Student: The target is a BON domain-containing protein from the Terrabacteria group, possibly just one domain of it: MSTYAIRVAGHLDDHWSGRLGGLAITRRADGTTVLTGCLVDQAQLYGVLSGLRDIGATLISLEVGDEVPAD

The starting binder is an antibody Fv: VH: QVQLQQSGPGLVKPSQTLSLTCGISGDSGEPAFDDWNWLRQSPSRGLEWLGRTYYSSKWKNDYAVSMKSRITINPDTSRNQFSLQLNSVTPEDTAVYYCARTSLYIKRRKLTLEVVWGRGTLVTVSS VL: QSVLTQPPSASGTPGQRVTISCSGSSSDTDSIPVNWYQQVPGKPPKLLIYYNNKRPSGVSDRFSGSKSGTSASLAISGLQSEDEADYYCEAGLSGPNLGVFGGGTKLTVL

Co-folded model of the target and the binder:
Amino acid sequence: MSTYAIRVAGHLDDHWSGRLGGLAITRRADGTTVLTGCLVDQAQLYGVLSGLRDIGATLISLEVGDEVPAD
Amino acid sequence: QVQLQQSGPGLVKPSQTLSLTCGISGDSGEPAFDDWNWLRQSPSRGLEWLGRTYYSSKWKNDYAVSMKSRITINPDTSRNQFSLQLNSVTPEDTAVYYCARTSLYIKRRKLTLEVVWGRGTLVTVSS
Amino acid sequence: QSVLTQPPSASGTPGQRVTISCSGSSSDTDSIPVNWYQQVPGKPPKLLIYYNNKRPSGVSDRFSGSKSGTSASLAISGLQSEDEADYYCEAGLSGPNLGVFGGGTKLTVL
Repeated sequence: MSTYAIRVAGHLDDHWSGRLGGLAITRRADGTTVLTGCLVDQAQLYGVLSGLRDIGATLISLEVGDEVPAD
Repeated sequence: QVQLQQSGPGLVKPSQTLSLTCGISGDSGEPAFDDWNWLRQSPSRGLEWLGRTYYSSKWKNDYAVSMKSRITINPDTSRNQFSLQLNSVTPEDTAVYYCARTSLYIKRRKLTLEVVWGRGTLVTVSS
Repeated sequence: QSVLTQPPSASGTPGQRVTISCSGSSSDTDSIPVNWYQQVPGKPPKLLIYYNNKRPSGVSDRFSGSKSGTSASLAISGLQSEDEADYYCEAGLSGPNLGVFGGGTKLTVL
């Protein structure tokens, strides 16, 4: 599994965290929101991306961070 | 590997509906963040994205703002296809039409975008 | 709403480095990742660069991308005659965003 940082335009309410993979939601002063945390597999990541699209969020960036060895 | 097979008439009269179908074959392998797109290209306007269909709990659509009033994209999972309908065409809709699968996934710890294109269908709108 | 502006043409001689610009017109386009496509006449477009600066497998490292603010750039180093093609920038199709293409740039290798 890997850590992710996903930035979207606007501010998201914290209640969306459960629908967005349980990622931590940080609202930024510049008017953006960052979702951070660890996702167990790619299917979970794709569920997060689908969730963002369903709520009309605009994706700004997606960073894949450090990986836990998974073989 | 996924392959896209386009079909549909190459000549359509003004005011009629343009209809195209994109067949999907091959093995996509792992789950991905997939969109099923229609695009078109003309010498005067270049490449234009028209819209997409995608699955998220149910099949949904997004359309380009300029096309919303005239366009419909439908999946047909039983035939492994997706279609384009464009209503009330004029000669300005003459273009090469493409279907395309855009897939976002992780490969070897890297975010990867894959785009698979159909070969294109020239559609001429003329009397 | 979003518009991507490209120069209609660019040129260079073999061995040179050529850049092609892509400019957005709104604050939302500042943030949306940019993709680049090459299109040889008679063929579908081919993805060259995605997420501003990433290369797909099989794309030469002579192609590179960058983005700063509302402006994105495709660079082609060591220009070759085979690089003569149309080049398009695009935003939105690498994720959940709506897609928009630039007008395209015809690159001529002199």

Where does it sit?

Tutor: Against a helix running through target Q42, Y46, L49, R53 and D54, and the following loop and strand, T58 to E67. Binder residues carry H: or L: for the heavy or light chain, target residues have no prefix, and numbering is sequential along each chain. All structures and outcomes here are computed, with nothing measured in a lab.

Student: What is the expected affinity change for H:F33L?

Tutor: A large decrease. In CDR-H1, H:F33 lies against Y46, L49 and R53. With leucine, no reliable pose emerges, suggesting that the loop as it stands depends on the ring's broad surface.

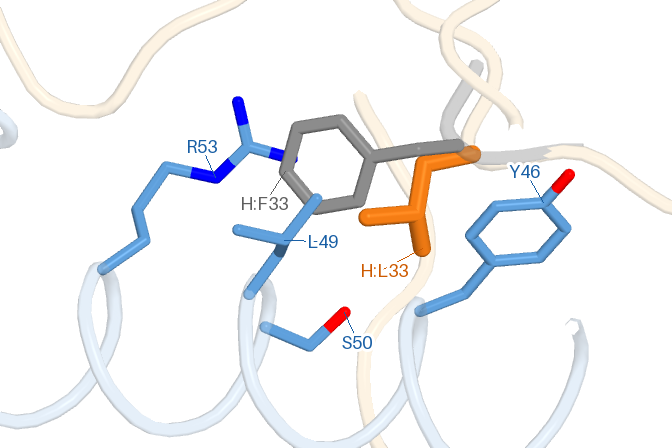
H:F33L beside Y46, L49, S50 and R53, with the old side chain gray, the new one orange and target residues blue. The close-ups each come from a single predicted structure, whose polar contacts are dashed; the text counts only contacts that most of the models share.

Student: Is predicted binding preserved, improved or reduced following H:K60F?

Tutor: Greatly reduced. H:K60 in CDR-H2 forms a salt bridge with D54. Phenylalanine has no charge to offer that carboxylate, which may be why this mutant cannot be placed with confidence.

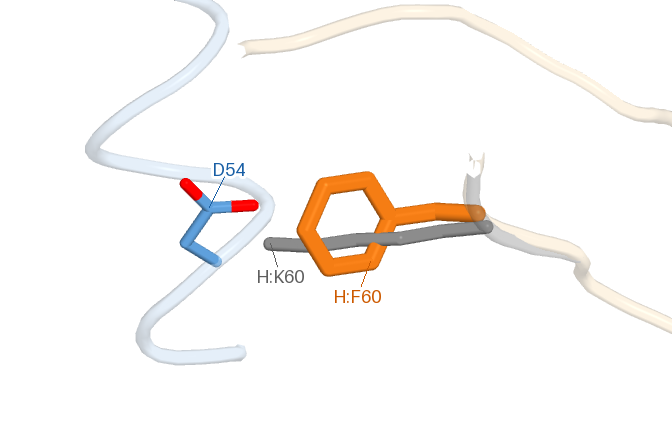
H:K60F beside target D54.

Student: True or false: H:F33L/L:S31T strengthens predicted binding.

Tutor: False; it gets much weaker. L:S31 in CDR-L1 rests on I60, and the mutant's pose is uncertain. H:F33L alone already does comparable damage, so the effect of threonine's extra methyl is unknown.

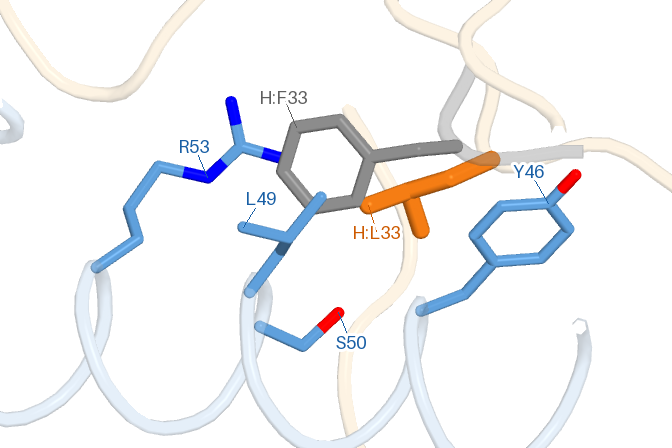
H:F33L with target Y46, L49, S50 and R53.

Student: Is L:P33L harmful or helpful to the modelled complex?

Tutor: Harmful. L:P33 sits against I60, and leucine leaves the placement in doubt. Both are nonpolar, so proline's compact shape or its restraint on the CDR-L1 backbone may be what matters.

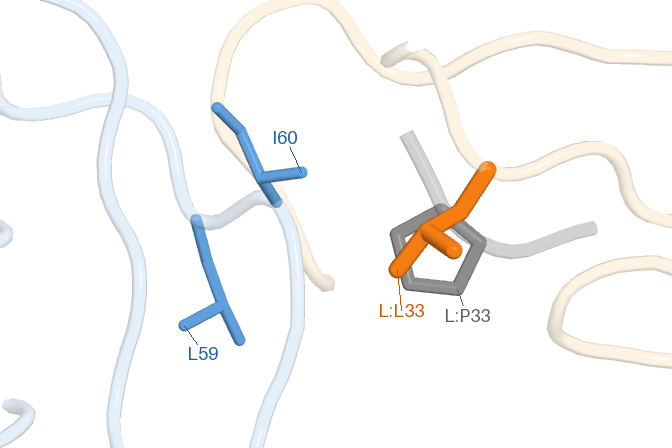
L:P33L near target L59 and I60.

Student: Could you help me understand how H:R52S affects recognition?

Tutor: Predicted recognition suffers badly. H:R52 in CDR-H2 lies close to R53, so serine might seem to relieve repulsion between positive charges. Yet no dependable pose remains, and the contacts don't explain why.

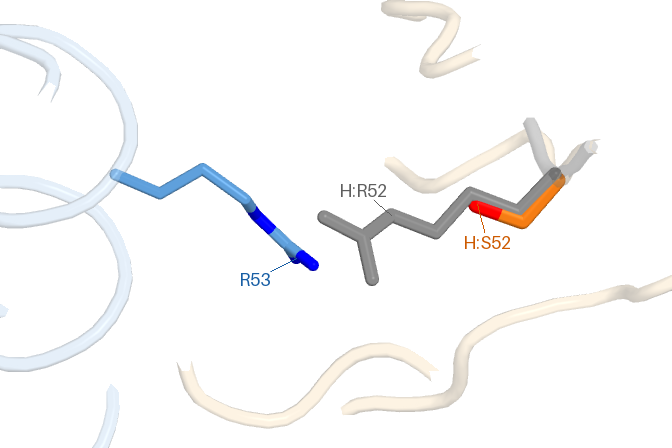
H:R52S beside target R53.

Student: Suppose H:A32G is introduced. What happens to binding?

Tutor: Predicted binding increases, and this mutant becomes the running best. Alanine and glycine both only graze Y46, so direct contact offers no explanation. Glycine may let CDR-H1 adopt a more suitable backbone shape.

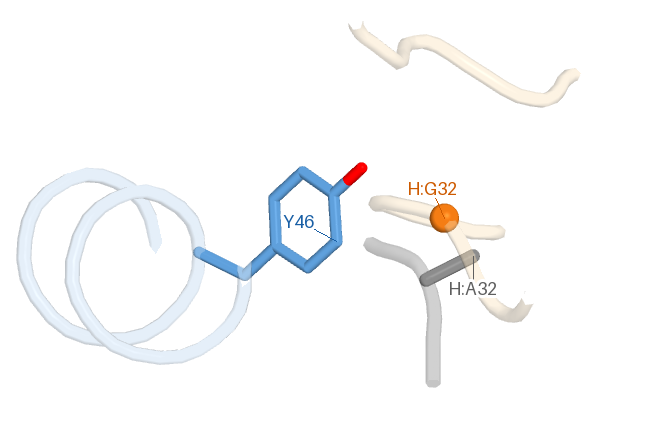
H:A32G near target Y46.

Student: With H:G32 carried forward, what affinity change is expected for H:D35E?

Tutor: A decrease. Either acid at this CDR-H1 position forms a salt bridge with R53, but in the mutant H:I106 of CDR-H3 stops packing against Q42. Glutamate's extra methylene may nudge the binder out of place.

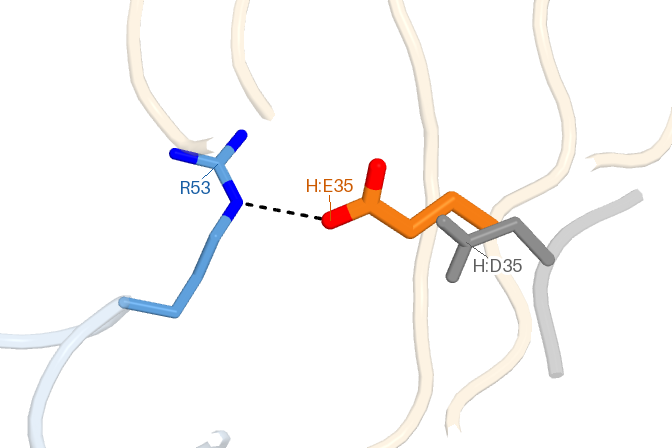
H:D35E beside target R53.

Student: Does H:F33W preserve, improve or reduce predicted binding?

Tutor: It reduces it sharply. In the running best, H:F33 nestles among Y46, L49, S50 and R53. Tryptophan gives no trustworthy pose, perhaps because its double ring is too bulky for that patch.

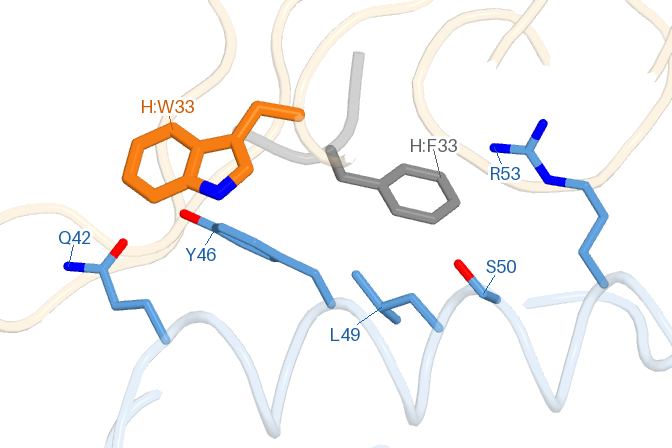
H:F33W with target Q42, Y46, L49, S50 and R53.

Student: True or false: H:Y54I strengthens modelled binding.

Tutor: False; it gets weaker. Isoleucine in CDR-H2 still touches R53, but the H:K60 bridge to D54 disappears. H:I106 trades packing against Q42 and V64 for Y46, and H:L111 picks up L59. A flat ring probably supports arginine's planar end better than a branched chain does.

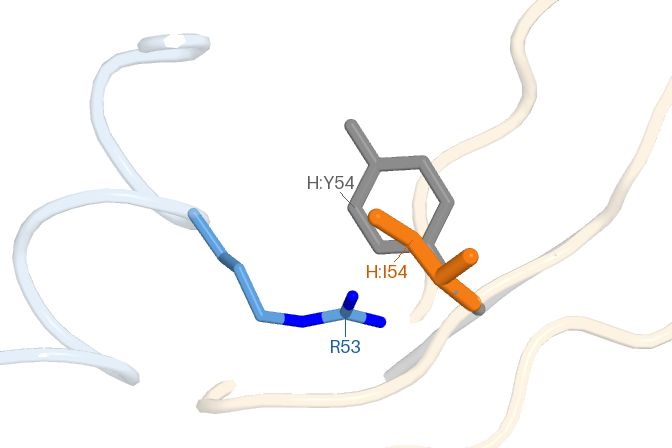
H:Y54I beside target R53.

Student: Is H:G32Y/H:L104I predicted to harm or help the complex?

Tutor: To harm it severely. H:G32 skims Y46, while H:L104 in CDR-H3 lightly brushes Y46, L49 and L62. The mutant has no convincing placement. Tyrosine's bulk or isoleucine's branching near the backbone could distort a loop, but their effects can't be separated.

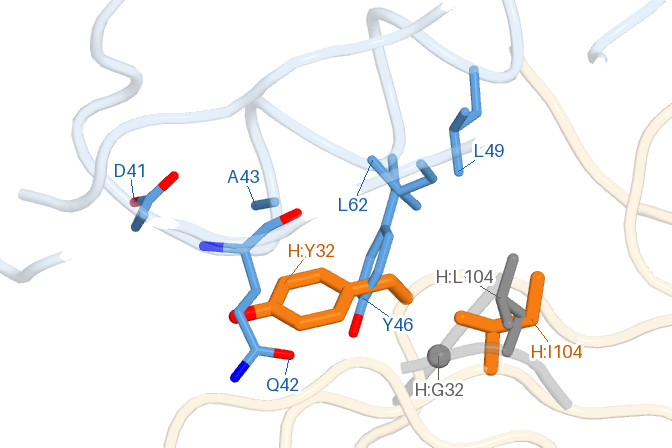
H:G32Y/H:L104I with target D41, Q42, A43, Y46, L49 and L62.

Student: How does H:G32N affect recognition of the target?

Tutor: Computed recognition suffers greatly. Glycine's faint contact with Y46 gives way to an unresolved pose. Even a modest polar side chain is costly, which suggests a need for space or backbone freedom.

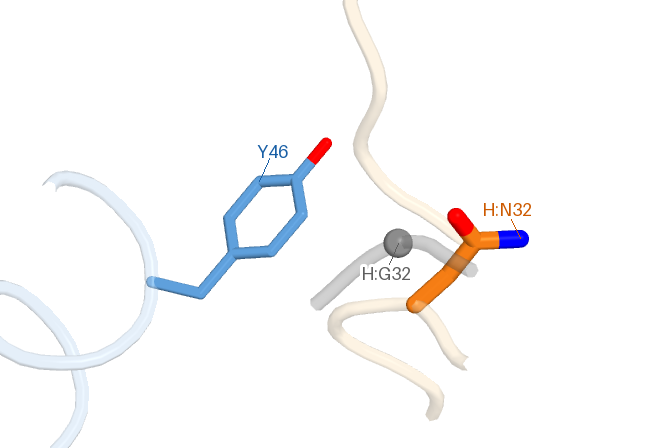
H:G32N near target Y46.

Student: What happens to binding with H:R109Y/L:N97Y?

Tutor: Predicted binding falls steeply. In the running best, H:R109 of CDR-H3 pairs with the charge of D66 and hydrogen-bonds to the G65 backbone. L:N97 of CDR-L3 touches T58 and L59, hydrogen-bonding to the latter's backbone. With the tyrosines the pose is unreliable, and disturbing either polar attachment could be responsible.

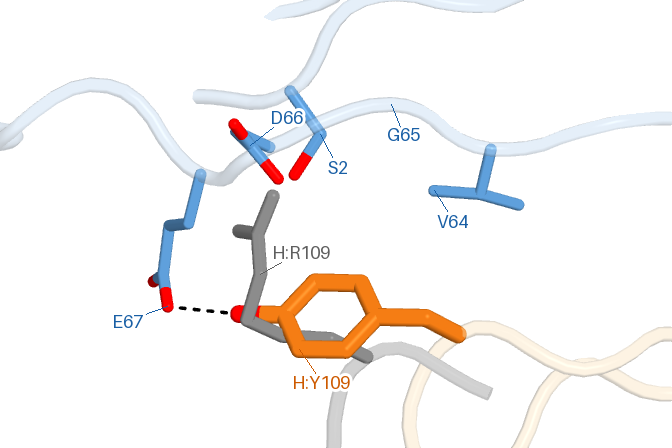
H:R109Y with target S2, V64, G65, D66 and E67.

Student: What is the expected affinity change for H:R52Q?

Tutor: A large decrease. Like serine, glutamine removes the positive charge near R53 and leaves no credible pose. Arginine may help organise the binder's own loops, though the target contacts cannot establish that.

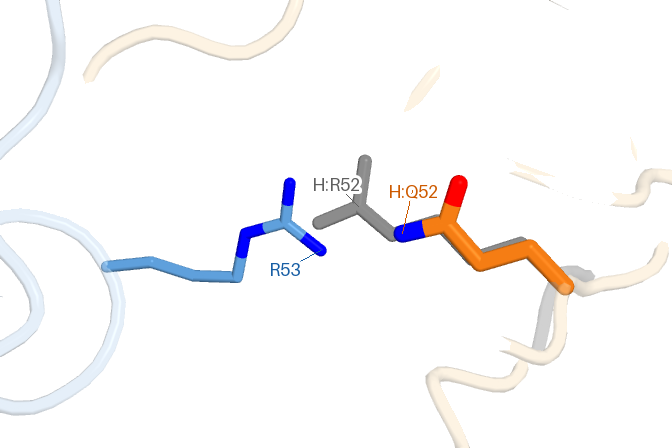
H:R52Q beside target R53.

Student: Is modelled binding preserved, improved or reduced following H:I106V/L:P96G?

Tutor: Much reduced. H:I106 lies against Q42, L45 and V64. The shorter valine packs only against L45, though its backbone hydrogen-bonds to Y46 as well as Q42. In CDR-L3, L:P96 leans on R53 and L59, whereas glycine makes no lasting contact. The binder shifts, and H:F33 loses L49. Less nonpolar surface at either position could explain the drop.

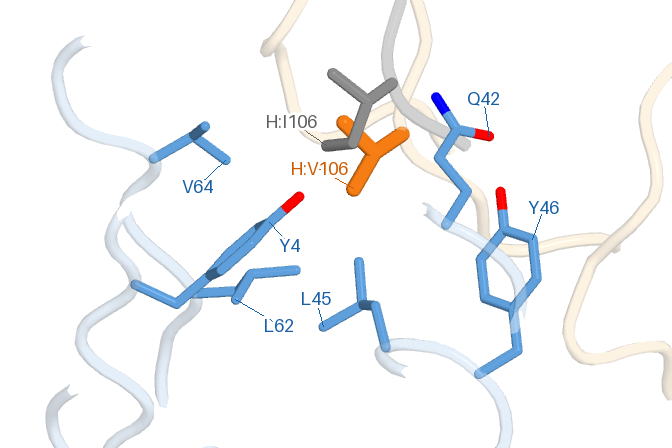
H:I106V with target Y4, Q42, L45, Y46, L62 and V64.

Student: True or false: H:G32W strengthens predicted binding.

Tutor: False; it gets far weaker. Glycine hardly reaches Y46, and tryptophan yields no settled pose. As with asparagine, a light contact apparently doesn't mean there is a cavity to fill.

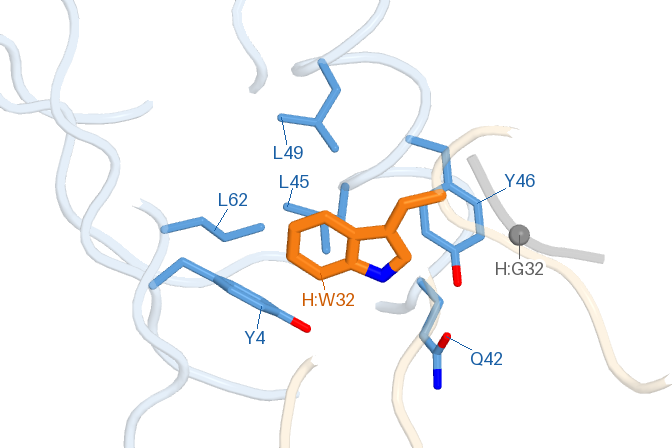
H:G32W with target Y4, Q42, L45, Y46, L49 and L62.

Student: On the running best, is H:F33L harmful or helpful to the modelled complex?

Tutor: Helpful, and it is carried forward. Leucine keeps L49, S50 and R53 while giving up Y46. The backbones of H:D34 and H:Y55 gain hydrogen bonds to R53, and H:Y54 gains one to D54. The close approach of like charges between H:R52 and R53 goes, as does the packing of H:I106 against Q42 and V64.

The same mutation is very damaging in the starting design, which differs only in having H:A32. Glycine next door may allow the smaller leucine to settle against the helix and bring those polar groups within reach.

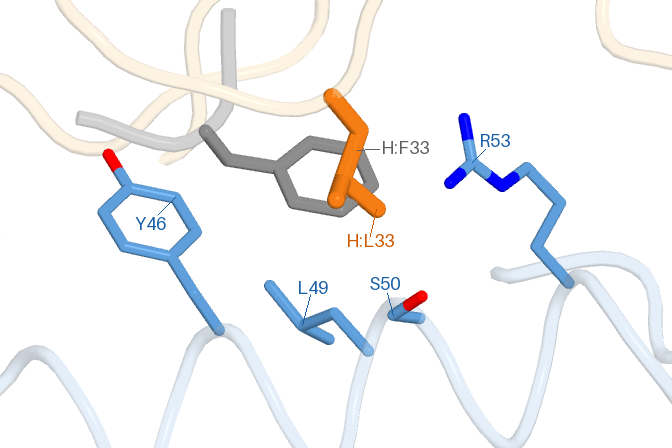
H:F33L among target Y46, L49, S50 and R53.

Student: Help me understand the effect of H:I106L/L:G92K on recognition.

Tutor: Predicted recognition improves, making this the running best. H:L106 keeps isoleucine's packing against L45 and L62 and its backbone hydrogen bond to Y46, but no longer packs against Y46. In CDR-L3, L:G92 only brushes T58, whereas L:K92 hydrogen-bonds to it through the backbone, so loop shape may matter more than charge. L:Y51 also gains contact with L59. Neither mutation can be credited alone.

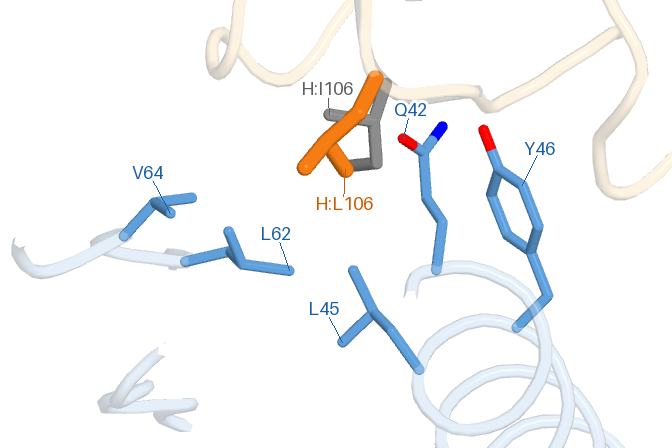
H:I106L with target Q42, L45, Y46, L62 and V64.

Student: If H:R109K/L:S94L is introduced, what happens to binding?

Tutor: Predicted binding stays about the same, and the running best stands. Lysine keeps the positive charge and the V64 contact but loses the hydrogen bond to G65. In CDR-L3, the L:S94 backbone bond to T58 gives way to leucine's glancing contact with G56 and T58. New packing of H:L111 against L62 may offset those losses.

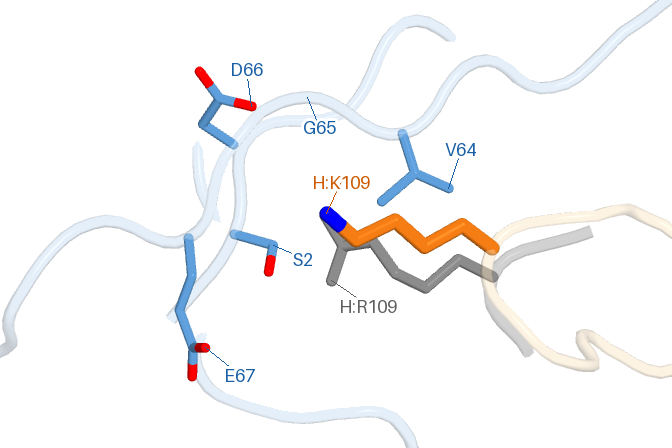
H:R109K with target S2, V64, G65, D66 and E67.

Student: Which design is best overall?

Tutor: The one carrying H:A32G/H:F33L/H:I106L/L:G92K, which has a confidently modelled interface and is predicted to bind far better than the start: VH: QVQLQQSGPGLVKPSQTLSLTCGISGDSGEPGLDDWNWLRQSPSRGLEWLGRTYYSSKWKNDYAVSMKSRITINPDTSRNQFSLQLNSVTPEDTAVYYCARTSLYLKRRKLTLEVVWGRGTLVTVSS VL: QSVLTQPPSASGTPGQRVTISCSGSSSDTDSIPVNWYQQVPGKPPKLLIYYNNKRPSGVSDRFSGSKSGTSASLAISGLQSEDEADYYCEAKLSGPNLGVFGGGTKLTVL

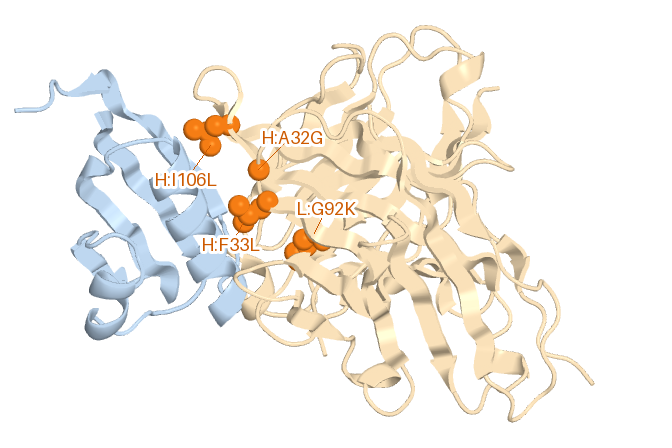
The whole final complex, with the target pale blue, the binder pale orange and side chains that differ from the start as orange spheres.

Student: So what does this target want from a binder?

Tutor: The predictions favor surrounding R53 and D54 with a short acid at H:D35, an aromatic ring at H:Y54 and a positive charge at H:K60, while keeping H:R52 despite its charge. Along the helix, they favor H:G32 together with leucine at H:33, covering Y46, L49, S50 and R53.

Toward the loop and strand, they favor nonpolar packing, with H:L106 against L45 and L62 and L:P33 against I60. Hydrogen bonds involving backbone link L:K92 to T58 and H:R109 to G65. H:L106 and L:K92 are supported only as a pair, and lysine appears tolerable at H:109 alongside L:S94L.

They disfavor side chains at H:32, tryptophan at H:33, leucine there without the neighbouring glycine, a longer acid at H:35, and losing the ring at H:54 or the basic residues at H:52 and H:60.